Fitting a minibinder to thioredoxin

A phenylalanine on one of thioredoxin's strands marks this site, with leucines and valines around it and acidic residues toward the rim. Our binder is a 74-residue minibinder whose three helices lie across that surface. Every structure and outcome here is a model's prediction, and none is a laboratory measurement.

Target sequence: MSTHEITLENFGATVEQDGIVLLDFWAGWCGPCRQFAPVFDKAAQAHPDITFGKIDTEAQQQLAGSLGIRSIPTLMAFRDGVLVFNQPGALPAAQFEQLIDAVEGLDMDEVRAEIAKSESDQASS

Starting binder: DLFREFFRAFSREEFRRVAFEGREMLRRFRERGDQEQILLLIRYMSRFFEMLRNGASDEELRRYADAMRRRFAQ

The predicted pose of the binder on its target:
Amino acid sequence: MSTHEITLENFGATVEQDGIVLLDFWAGWCGPCRQFAPVFDKAAQAHPDITFGKIDTEAQQQLAGSLGIRSIPTLMAFRDGVLVFNQPGALPAAQFEQLIDAVEGLDMDEVRAEIAKSESDQASS
Amino acid sequence: DLFREFFRAFSREEFRRVAFEGREMLRRFRERGDQEQILLLIRYMSRFFEMLRNGASDEELRRYADAMRRRFAQ
Repeated sequence: MSTHEITLENFGATVEQDGIVLLDFWAGWCGPCRQFAPVFDKAAQAHPDITFGKIDTEAQQQLAGSLGIRSIPTLMAFRDGVLVFNQPGALPAAQFEQLIDAVEGLDMDEVRAEIAKSESDQASS
Repeated sequence: DLFREFFRAFSREEFRRVAFEGREMLRRFRERGDQEQILLLIRYMSRFFEMLRNGASDEELRRYADAMRRRFAQ
């Protein structure tokens, strides 16, 4: 199975890792969650370099509660340990692939360099 | 730009500072095994993202970032 079960115990290690982590907060009673699951699973097969994690909010009530999850499905995306996307709701397959492409396209080194340049420019003026 | 709305957060200087500071805090708490601080930190970061998405001013973001830094200073 190309998706990972995320628990209270492994959440921290999962989101800290380098690369991209996508999280799907779901529950079995949630119709839209069940409709999104095949979209998430198919993307996991197409993107083996990305970590796809599922959080069953019924099994992980303490984790979901501690994170303040108030509606499902909810998607989170991390890039190199940085939270870059957090939004309630499922996405159609085409939009989910667009999200993945956008997260892959972030230049984290360029963002860091731009911050350093901005600080230098302010100091000079 | 034509990047998606969620990447607008990276156009805000204060968000970028907080995001990379948050990554460093996350690493430290992970090394300590401090699970409660990890979860609380991610919850604070999620709130910061929500404030950006909802158009919070630079001053509001700076105040929140300062409070976050004090909360997680250890």

That phenylalanine is target Phe85, initially contacted by binder Phe6 and Phe49. Each candidate makes one or more swaps in the parent, the best design so far. Swaps always refer to the binder.

Q: What does Phe7Leu, in helix 1, do to the starting design?

A: Predicted affinity rises, and this becomes the parent. Phe7 lies against target Ala102 and Leu106, whereas the smaller leucine makes no lasting contact. Elsewhere, binder Phe49 gains target Leu83 and Asn86, while binder Arg23 loses its salt bridge to target Asp18. The benefit may come from the binder resettling, since the leucine itself adds no contact.

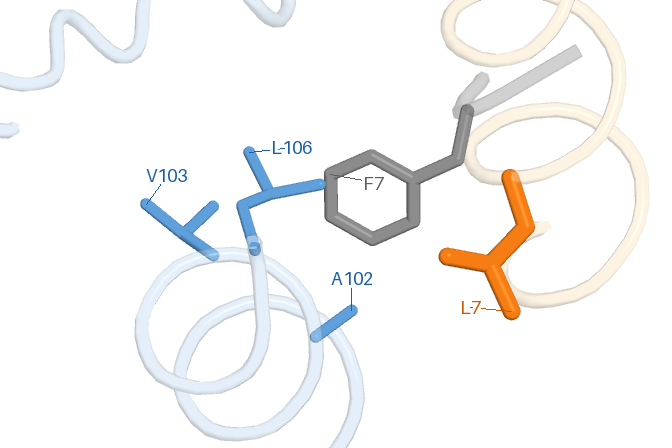
Phe7Leu near target Ala102, Val103 and Leu106, with the old side chain gray, the new one orange and target residues blue. These views use one predicted model apiece and draw its polar contacts as dashes; the discussion ignores those that don't recur across predictions.

Q: What about Phe6Leu in helix 1, Phe10Leu in the following loop, Arg30Trp in helix 2 and Met45Ile in helix 3?

A: The candidate ranks far worse, and the model cannot place it reliably. In the parent, the two phenylalanines cover a hydrophobic patch including target Val84 and Leu106, Arg30 pairs with target Glu16, and Met45 grazes target Leu83. Shrinking both rings may leave the patch underfilled, but no swap can be singled out.

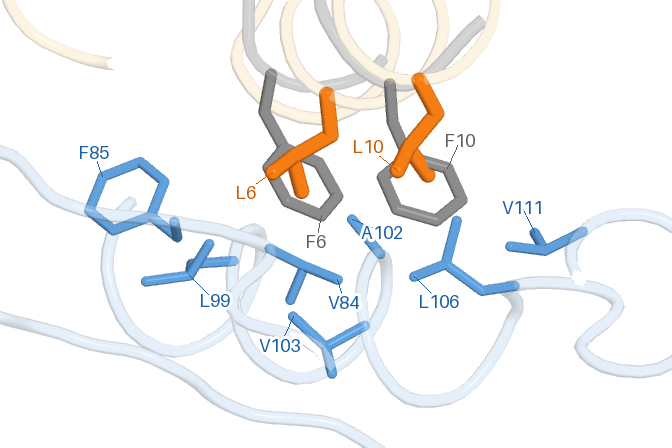
Phe6Leu and Phe10Leu by target Val84, Phe85, Leu106 and Val111.

Q: Suppose helix 2 takes Glu21Asn, Arg23Thr and Arg30Lys, and helix 3 takes Leu39Ala?

A: Predicted affinity falls sharply, with no dependable binding position. Glu21 has no steady partner, but Arg23 rests on target Gly81 and Val82, Arg30 reaches target Glu16, and Leu39 sits among target Phe11, Leu63, Ser66 and Leu67. Threonine and alanine are much shorter than what they replace, so lost reach is a plausible cause.

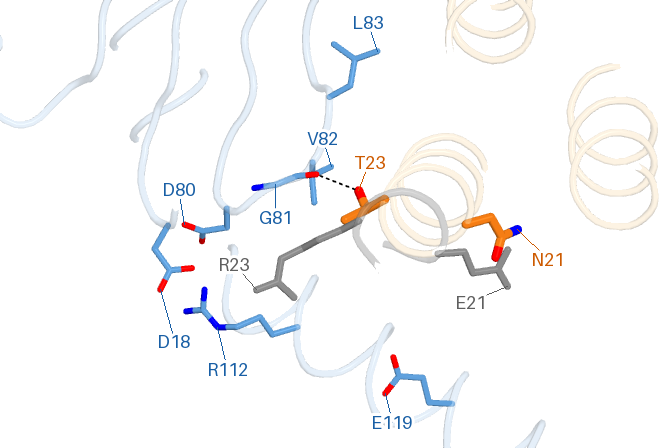
Arg23Thr and Glu21Asn near target Asp18, Asp80, Gly81 and Val82.

Q: How does Val18Tyr, in helix 2, fare alone?

A: It is expected to be a far weaker binder. Val18 has no stable contact with the target, and the tyrosine version yields no trustworthy complex. The contacts do not explain this, though the bulky ring may fit poorly in this parent.

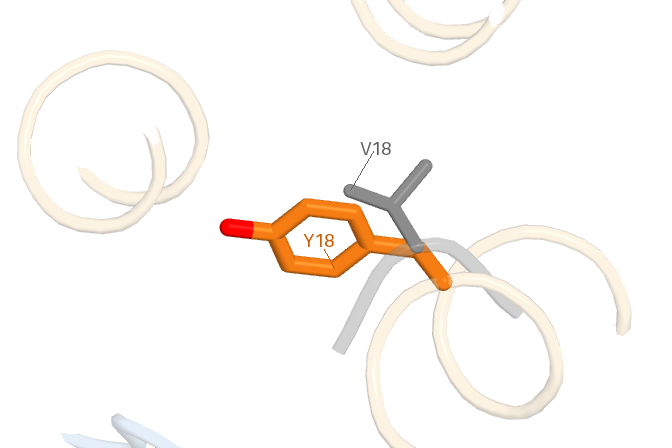
Val18Tyr, with no target residue near enough to be drawn.

Q: What happens with Phe3Tyr in helix 1, Phe15Gln in helix 2, and Leu39Glu and Arg43Glu in helix 3?

A: Predicted affinity decreases greatly, and the binder's placement becomes uncertain. In the parent, Phe3 touches target Ala102, Phe15 brushes target Leu83, and Leu39 and Arg43 both meet target Leu67. Putting negative charges against that nonpolar surface is probably costly, as charged groups resist giving up their water.

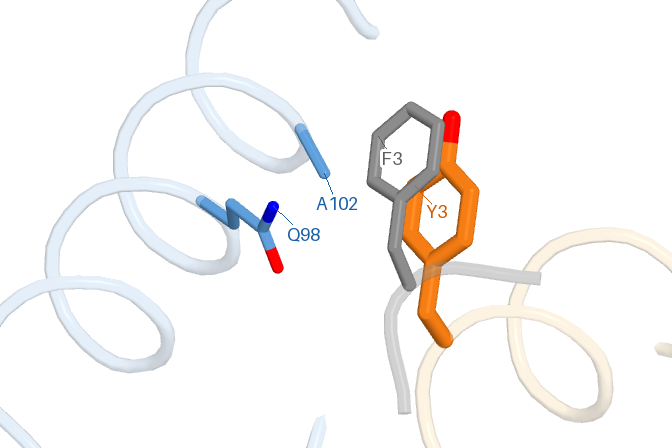
Phe3Tyr near target Gln98 and Ala102, with the variant laid onto the earlier design's pose.

Q: And Phe20Tyr, which adds one hydroxyl in helix 2?

A: This ranks worse than the parent. The phenylalanine lies along target Val111, Arg112 and Ile115, while the tyrosine keeps only Ile115. Binder Leu2 and Met45 pick up contacts elsewhere, but in this parent they apparently do not make up the loss.

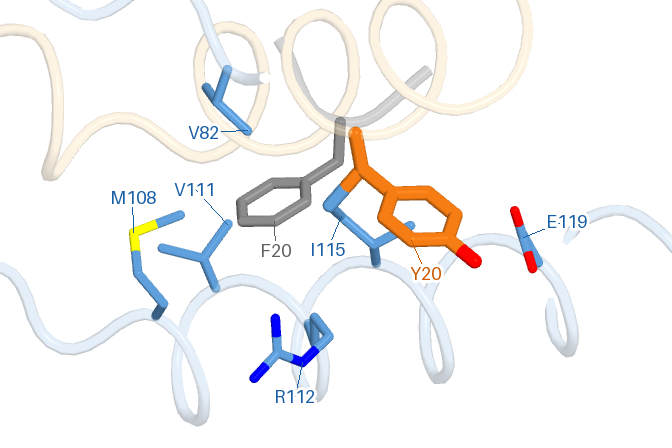
Phe20Tyr beside target Val111, Arg112 and Ile115.

Q: What follows from Leu7Tyr in helix 1, with Met45Gln and Ser46Met in helix 3?

A: Predicted affinity increases, giving a new parent. Tyr7 reaches target Ala102 and Leu106, which leucine misses, and Gln45 settles against target Leu83, which methionine only skims. Met46 trades serine's hydrogen bond to target Asn86 for packing against Leu67, Met76 and Asn86. A long, flexible, nonpolar chain plausibly suits that spot, though the three swaps share the credit.

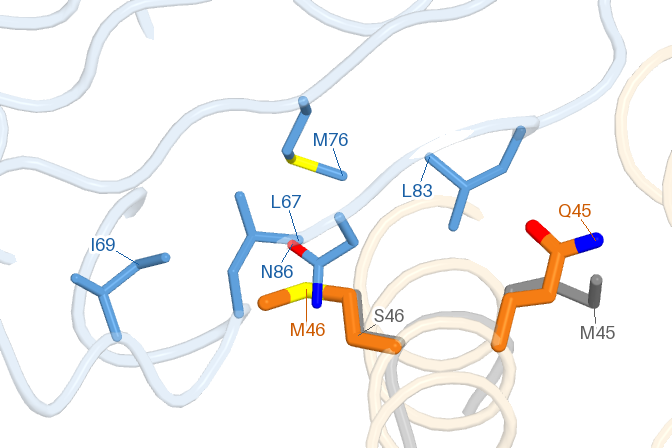
Ser46Met and Met45Gln near target Leu67, Met76, Leu83 and Asn86.

Q: Now take Asp1Asn at the N-terminus, Val18Tyr and Phe20Tyr in helix 2, and Phe49Ile in helix 3. What results?

A: The candidate is expected to be a much stronger binder, and all four swaps carry forward. Tyr18 now lies on target Val82 and hydrogen bonds to the backbone of target Leu83. Ile49 keeps target Leu83 and Val84 but gives up Phe85 and Asn86. Position 20 touches target Ile115 before and after, and position 1 stays free.

Both tyrosines lowered predicted affinity when tried alone in an earlier parent, so their surroundings evidently matter. Perhaps the smaller residue at 49 lets Tyr18 approach the strand, but no candidate isolates that idea.

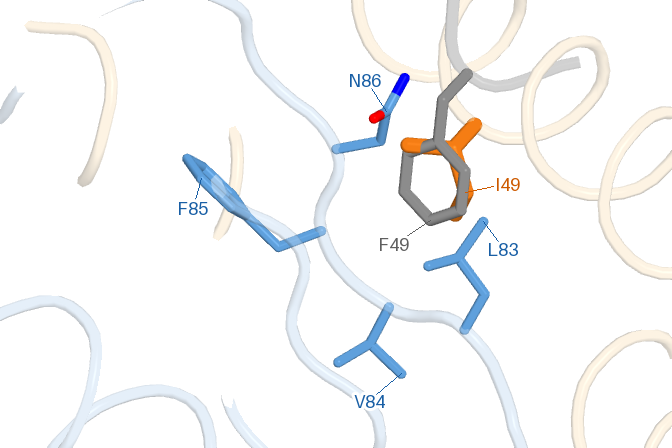
Phe49Ile against target Leu83, Val84, Phe85 and Asn86.

Q: How about Leu2Pro and Phe6Met in helix 1, Glu24Arg in helix 2 and Ile42Val in helix 3?

A: The set ranks better and becomes the parent. Met6 keeps the contact with target Phe85, and Val42 keeps target Phe11, Leu67 and Phe78. Position 24 stays out of contact, and position 2 moves its faint touch from target Gln87 to Gln98. Meanwhile binder Asn1 gains a hydrogen bond to the Gln98 backbone and binder Phe3 reaches Phe85, although binder Phe10 leaves target Val84 and Leu106. A reseated helix 1 may explain the gain.

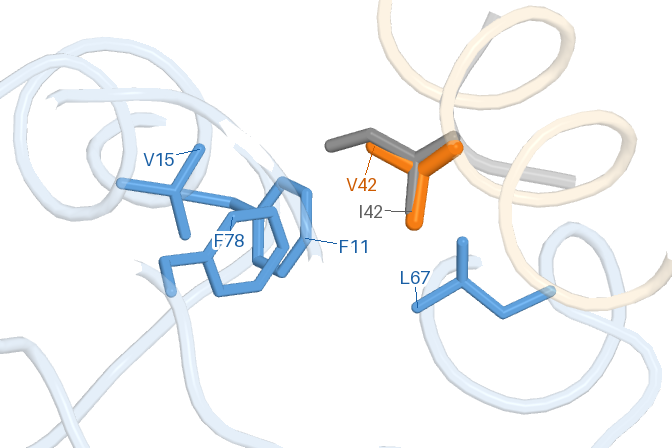
Ile42Val among target Phe11, Val15, Leu67 and Phe78.

Q: What comes of Ala9Gly in helix 1, with Glu14Val and Arg16Leu in helix 2?

A: These swaps are expected to enhance affinity, and they are kept. Positions 9 and 14 make no steady contact either way. Leu16 meets target Glu110 and Val111 as arginine does, minus the salt bridge to Glu110, and binder Arg27 switches its salt bridge from target Glu16 to Glu119. Leucine may suit the valine better, but the contacts offer no clear explanation.

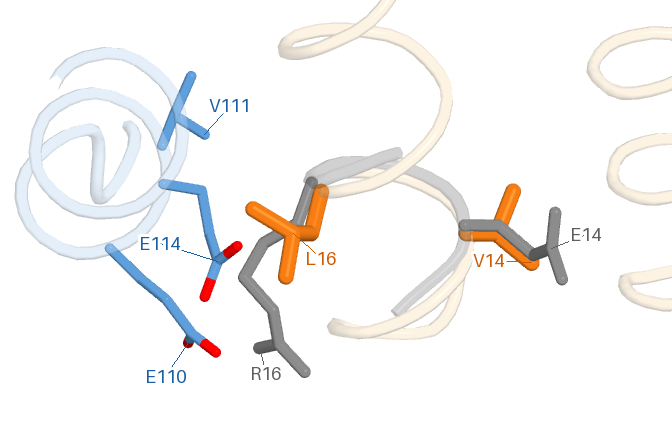
Arg16Leu and Glu14Val near target Glu110, Val111 and Glu114.

Q: What does the single swap Arg23Glu do in helix 2?

A: Predicted affinity falls steeply. Arg23 forms a salt bridge with target Asp18 and hydrogen bonds to the backbones of target Glu16 and Asp80. Glutamate keeps none of these and only grazes target Asp80, Val82 and Ile115. The salt bridge from binder Arg27 also goes. This acidic corner appears to need a long, positive hydrogen bond donor, and it probably repels glutamate.

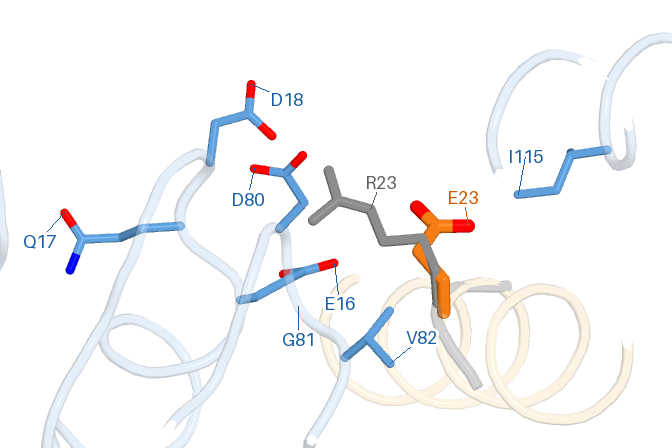
Arg23Glu near target Glu16, Asp18 and Asp80.

Q: What if Tyr18Val in helix 2 joins Ile38Thr and Arg53Ile in helix 3?

A: The result ranks far worse. Val18 loses the tyrosine's hold on target Val82 and Leu83. Ile53 cannot make arginine's hydrogen bond to the backbone of target Asn86 and merely brushes Gln87. Position 38 is marginal before and after, near target Gly12. The lost backbone bonds are the likeliest cause.

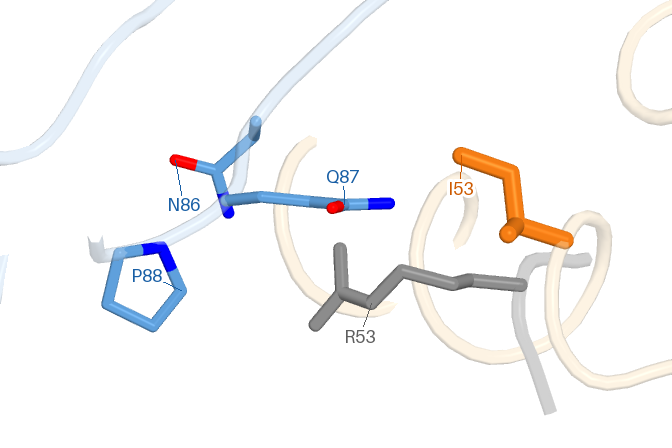
Arg53Ile by target Asn86, Gln87 and Pro88.

Q: Consider Phe3Ile in helix 1, Arg12Met and Arg30Ile in helix 2, and Leu39Gln in helix 3. How do they fare?

A: They are expected to reduce affinity greatly, and the binder shifts position. Phe3 nestles among target Phe85, Leu91, Gln95, Gln98 and Leu99, whereas Ile3 touches only Leu106. Met12 and Ile30 lose the salt bridges to target Glu110 and Glu16, respectively. Gln39 hydrogen bonds to target Ser66 but leaves Phe11 and Leu67. Weakened packing at two separate patches may be what lets the binder slide.

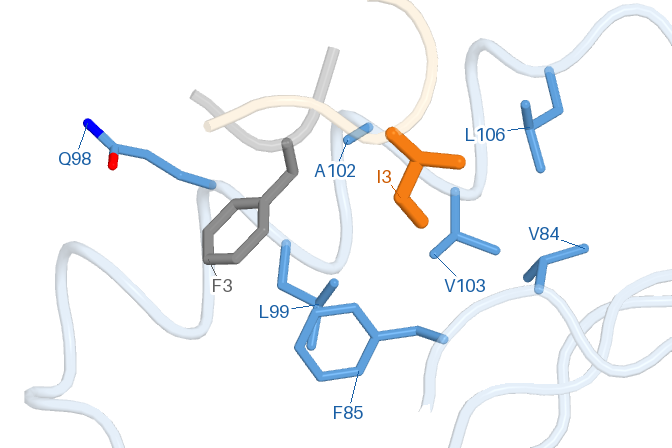
Phe3Ile near target Phe85, Gln98, Leu99 and Leu106.

Q: And Arg4Glu and Tyr7Lys in helix 1, Arg30Val in helix 2 and Met46Glu in helix 3?

A: Predicted affinity decreases sharply. Glu4 drops target Ala102, and Lys7 loses all the tyrosine's contacts, including a hydrogen bond to the backbone of target Val84. Glu46 keeps target Met76 and Leu83 but loses Leu67 and Asn86. Val30 retains its neighbors without the salt bridge. Charges at 7 and 46 seem poorly matched to their largely nonpolar surroundings.

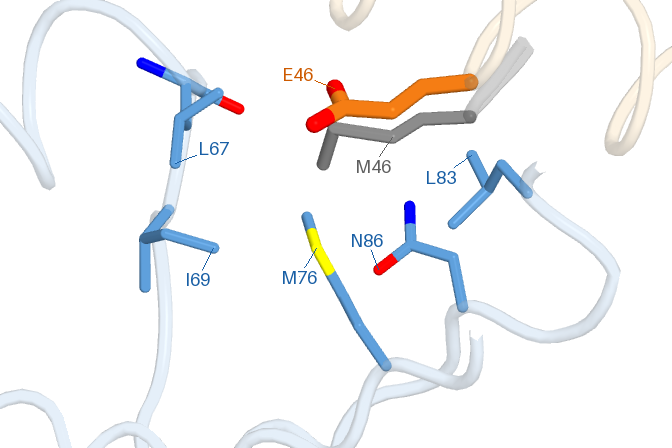
Met46Glu near target Leu67, Met76, Leu83 and Asn86.

Q: What is the effect of Asn1Asp at the N-terminus, Tyr7Phe in helix 1 and Ile49Gln in helix 3?

A: A far weaker binder is expected. Asp1 loses the hydrogen bond to target Gln98. Phe7 spreads onto target Phe85, Leu99 and Val103 but lacks the tyrosine's bond to Val84. Gln49 gains a bond to the backbone of target Leu83 while leaving Phe85. Broader contact evidently guarantees nothing, and the missing hydroxyl at 7 or the added polarity at 49 could be responsible.

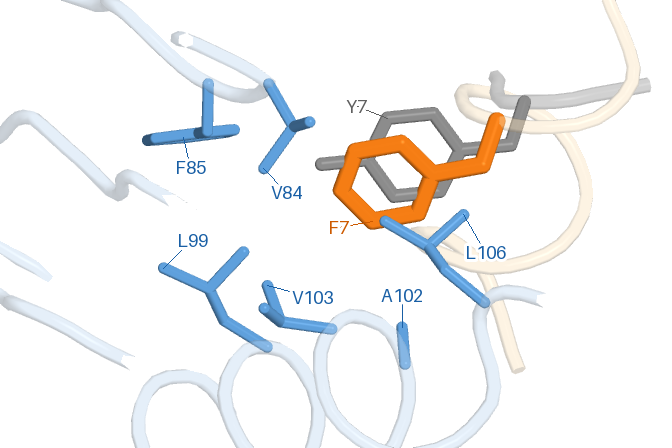
Tyr7Phe among target Val84, Phe85, Leu99, Ala102, Val103 and Leu106.

Q: How does Arg30Val in helix 2 do with Ile38Ala and Val42Ile in helix 3?

A: Predicted affinity is essentially unchanged, and the parent stays. Val30 still touches target Gly12 and Glu16 without a salt bridge, Ala38 gives up only faint contacts, and Ile42 meets the same target Phe11, Leu67 and Phe78 as valine. These positions seem tolerant, so losing the Arg30 salt bridge is unlikely to explain the earlier large drops by itself.

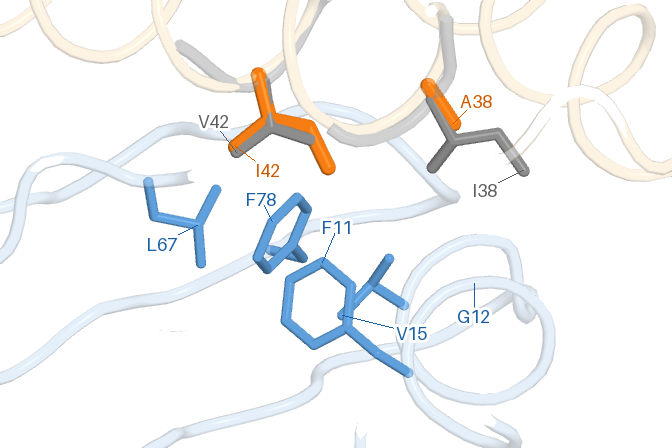
Val42Ile and Ile38Ala near target Phe11, Gly12, Leu67 and Phe78.

The best design overall is the parent completed by Ala9Gly, Glu14Val and Arg16Leu. It ranks far better than the start, and its interface is predicted with confidence.

Final binder: NPFREMYRGFSREVFLRYAYEGRRMLRRFRERGDQEQILLLVRYQMRFIEMLRNGASDEELRRYADAMRRRFAQ

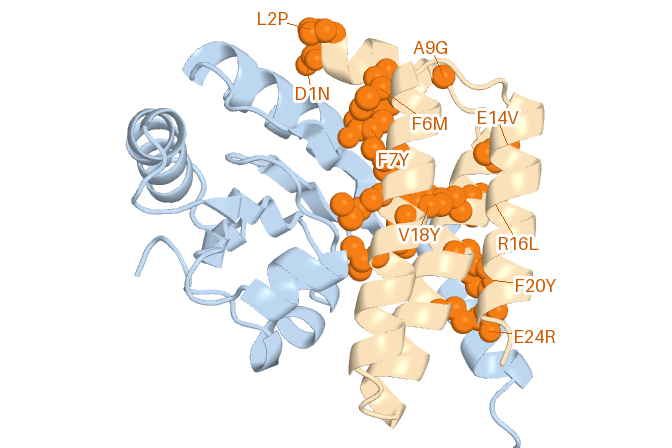
The final complex, with the target pale blue, the binder pale orange and side chains that differ from the start as orange spheres.

So what does this target want? The predictions favor nonpolar cover around target Phe85, supplied by binder Phe3, Met6 and Ile49. They also favor hydrogen bonds to the target's strand backbone, from binder Tyr7 to Val84, Tyr18 to Leu83 and Arg53 to Asn86. Around target Leu67, they favor leucine at binder position 39, valine or isoleucine at 42, and methionine at 46. Most of these preferences come from grouped swaps. The clearest individual case is binder Arg23, facing target Asp18 and Asp80, while binder positions 30 and 38 look forgiving.

The predictions argue against an acidic residue at binder position 23, charges at 7 or 46, and small or polar residues at 39. They also caution against judging a bulky residue in only one parent, since the tyrosines at 18 and 20 rank worse alone yet belong to the best design.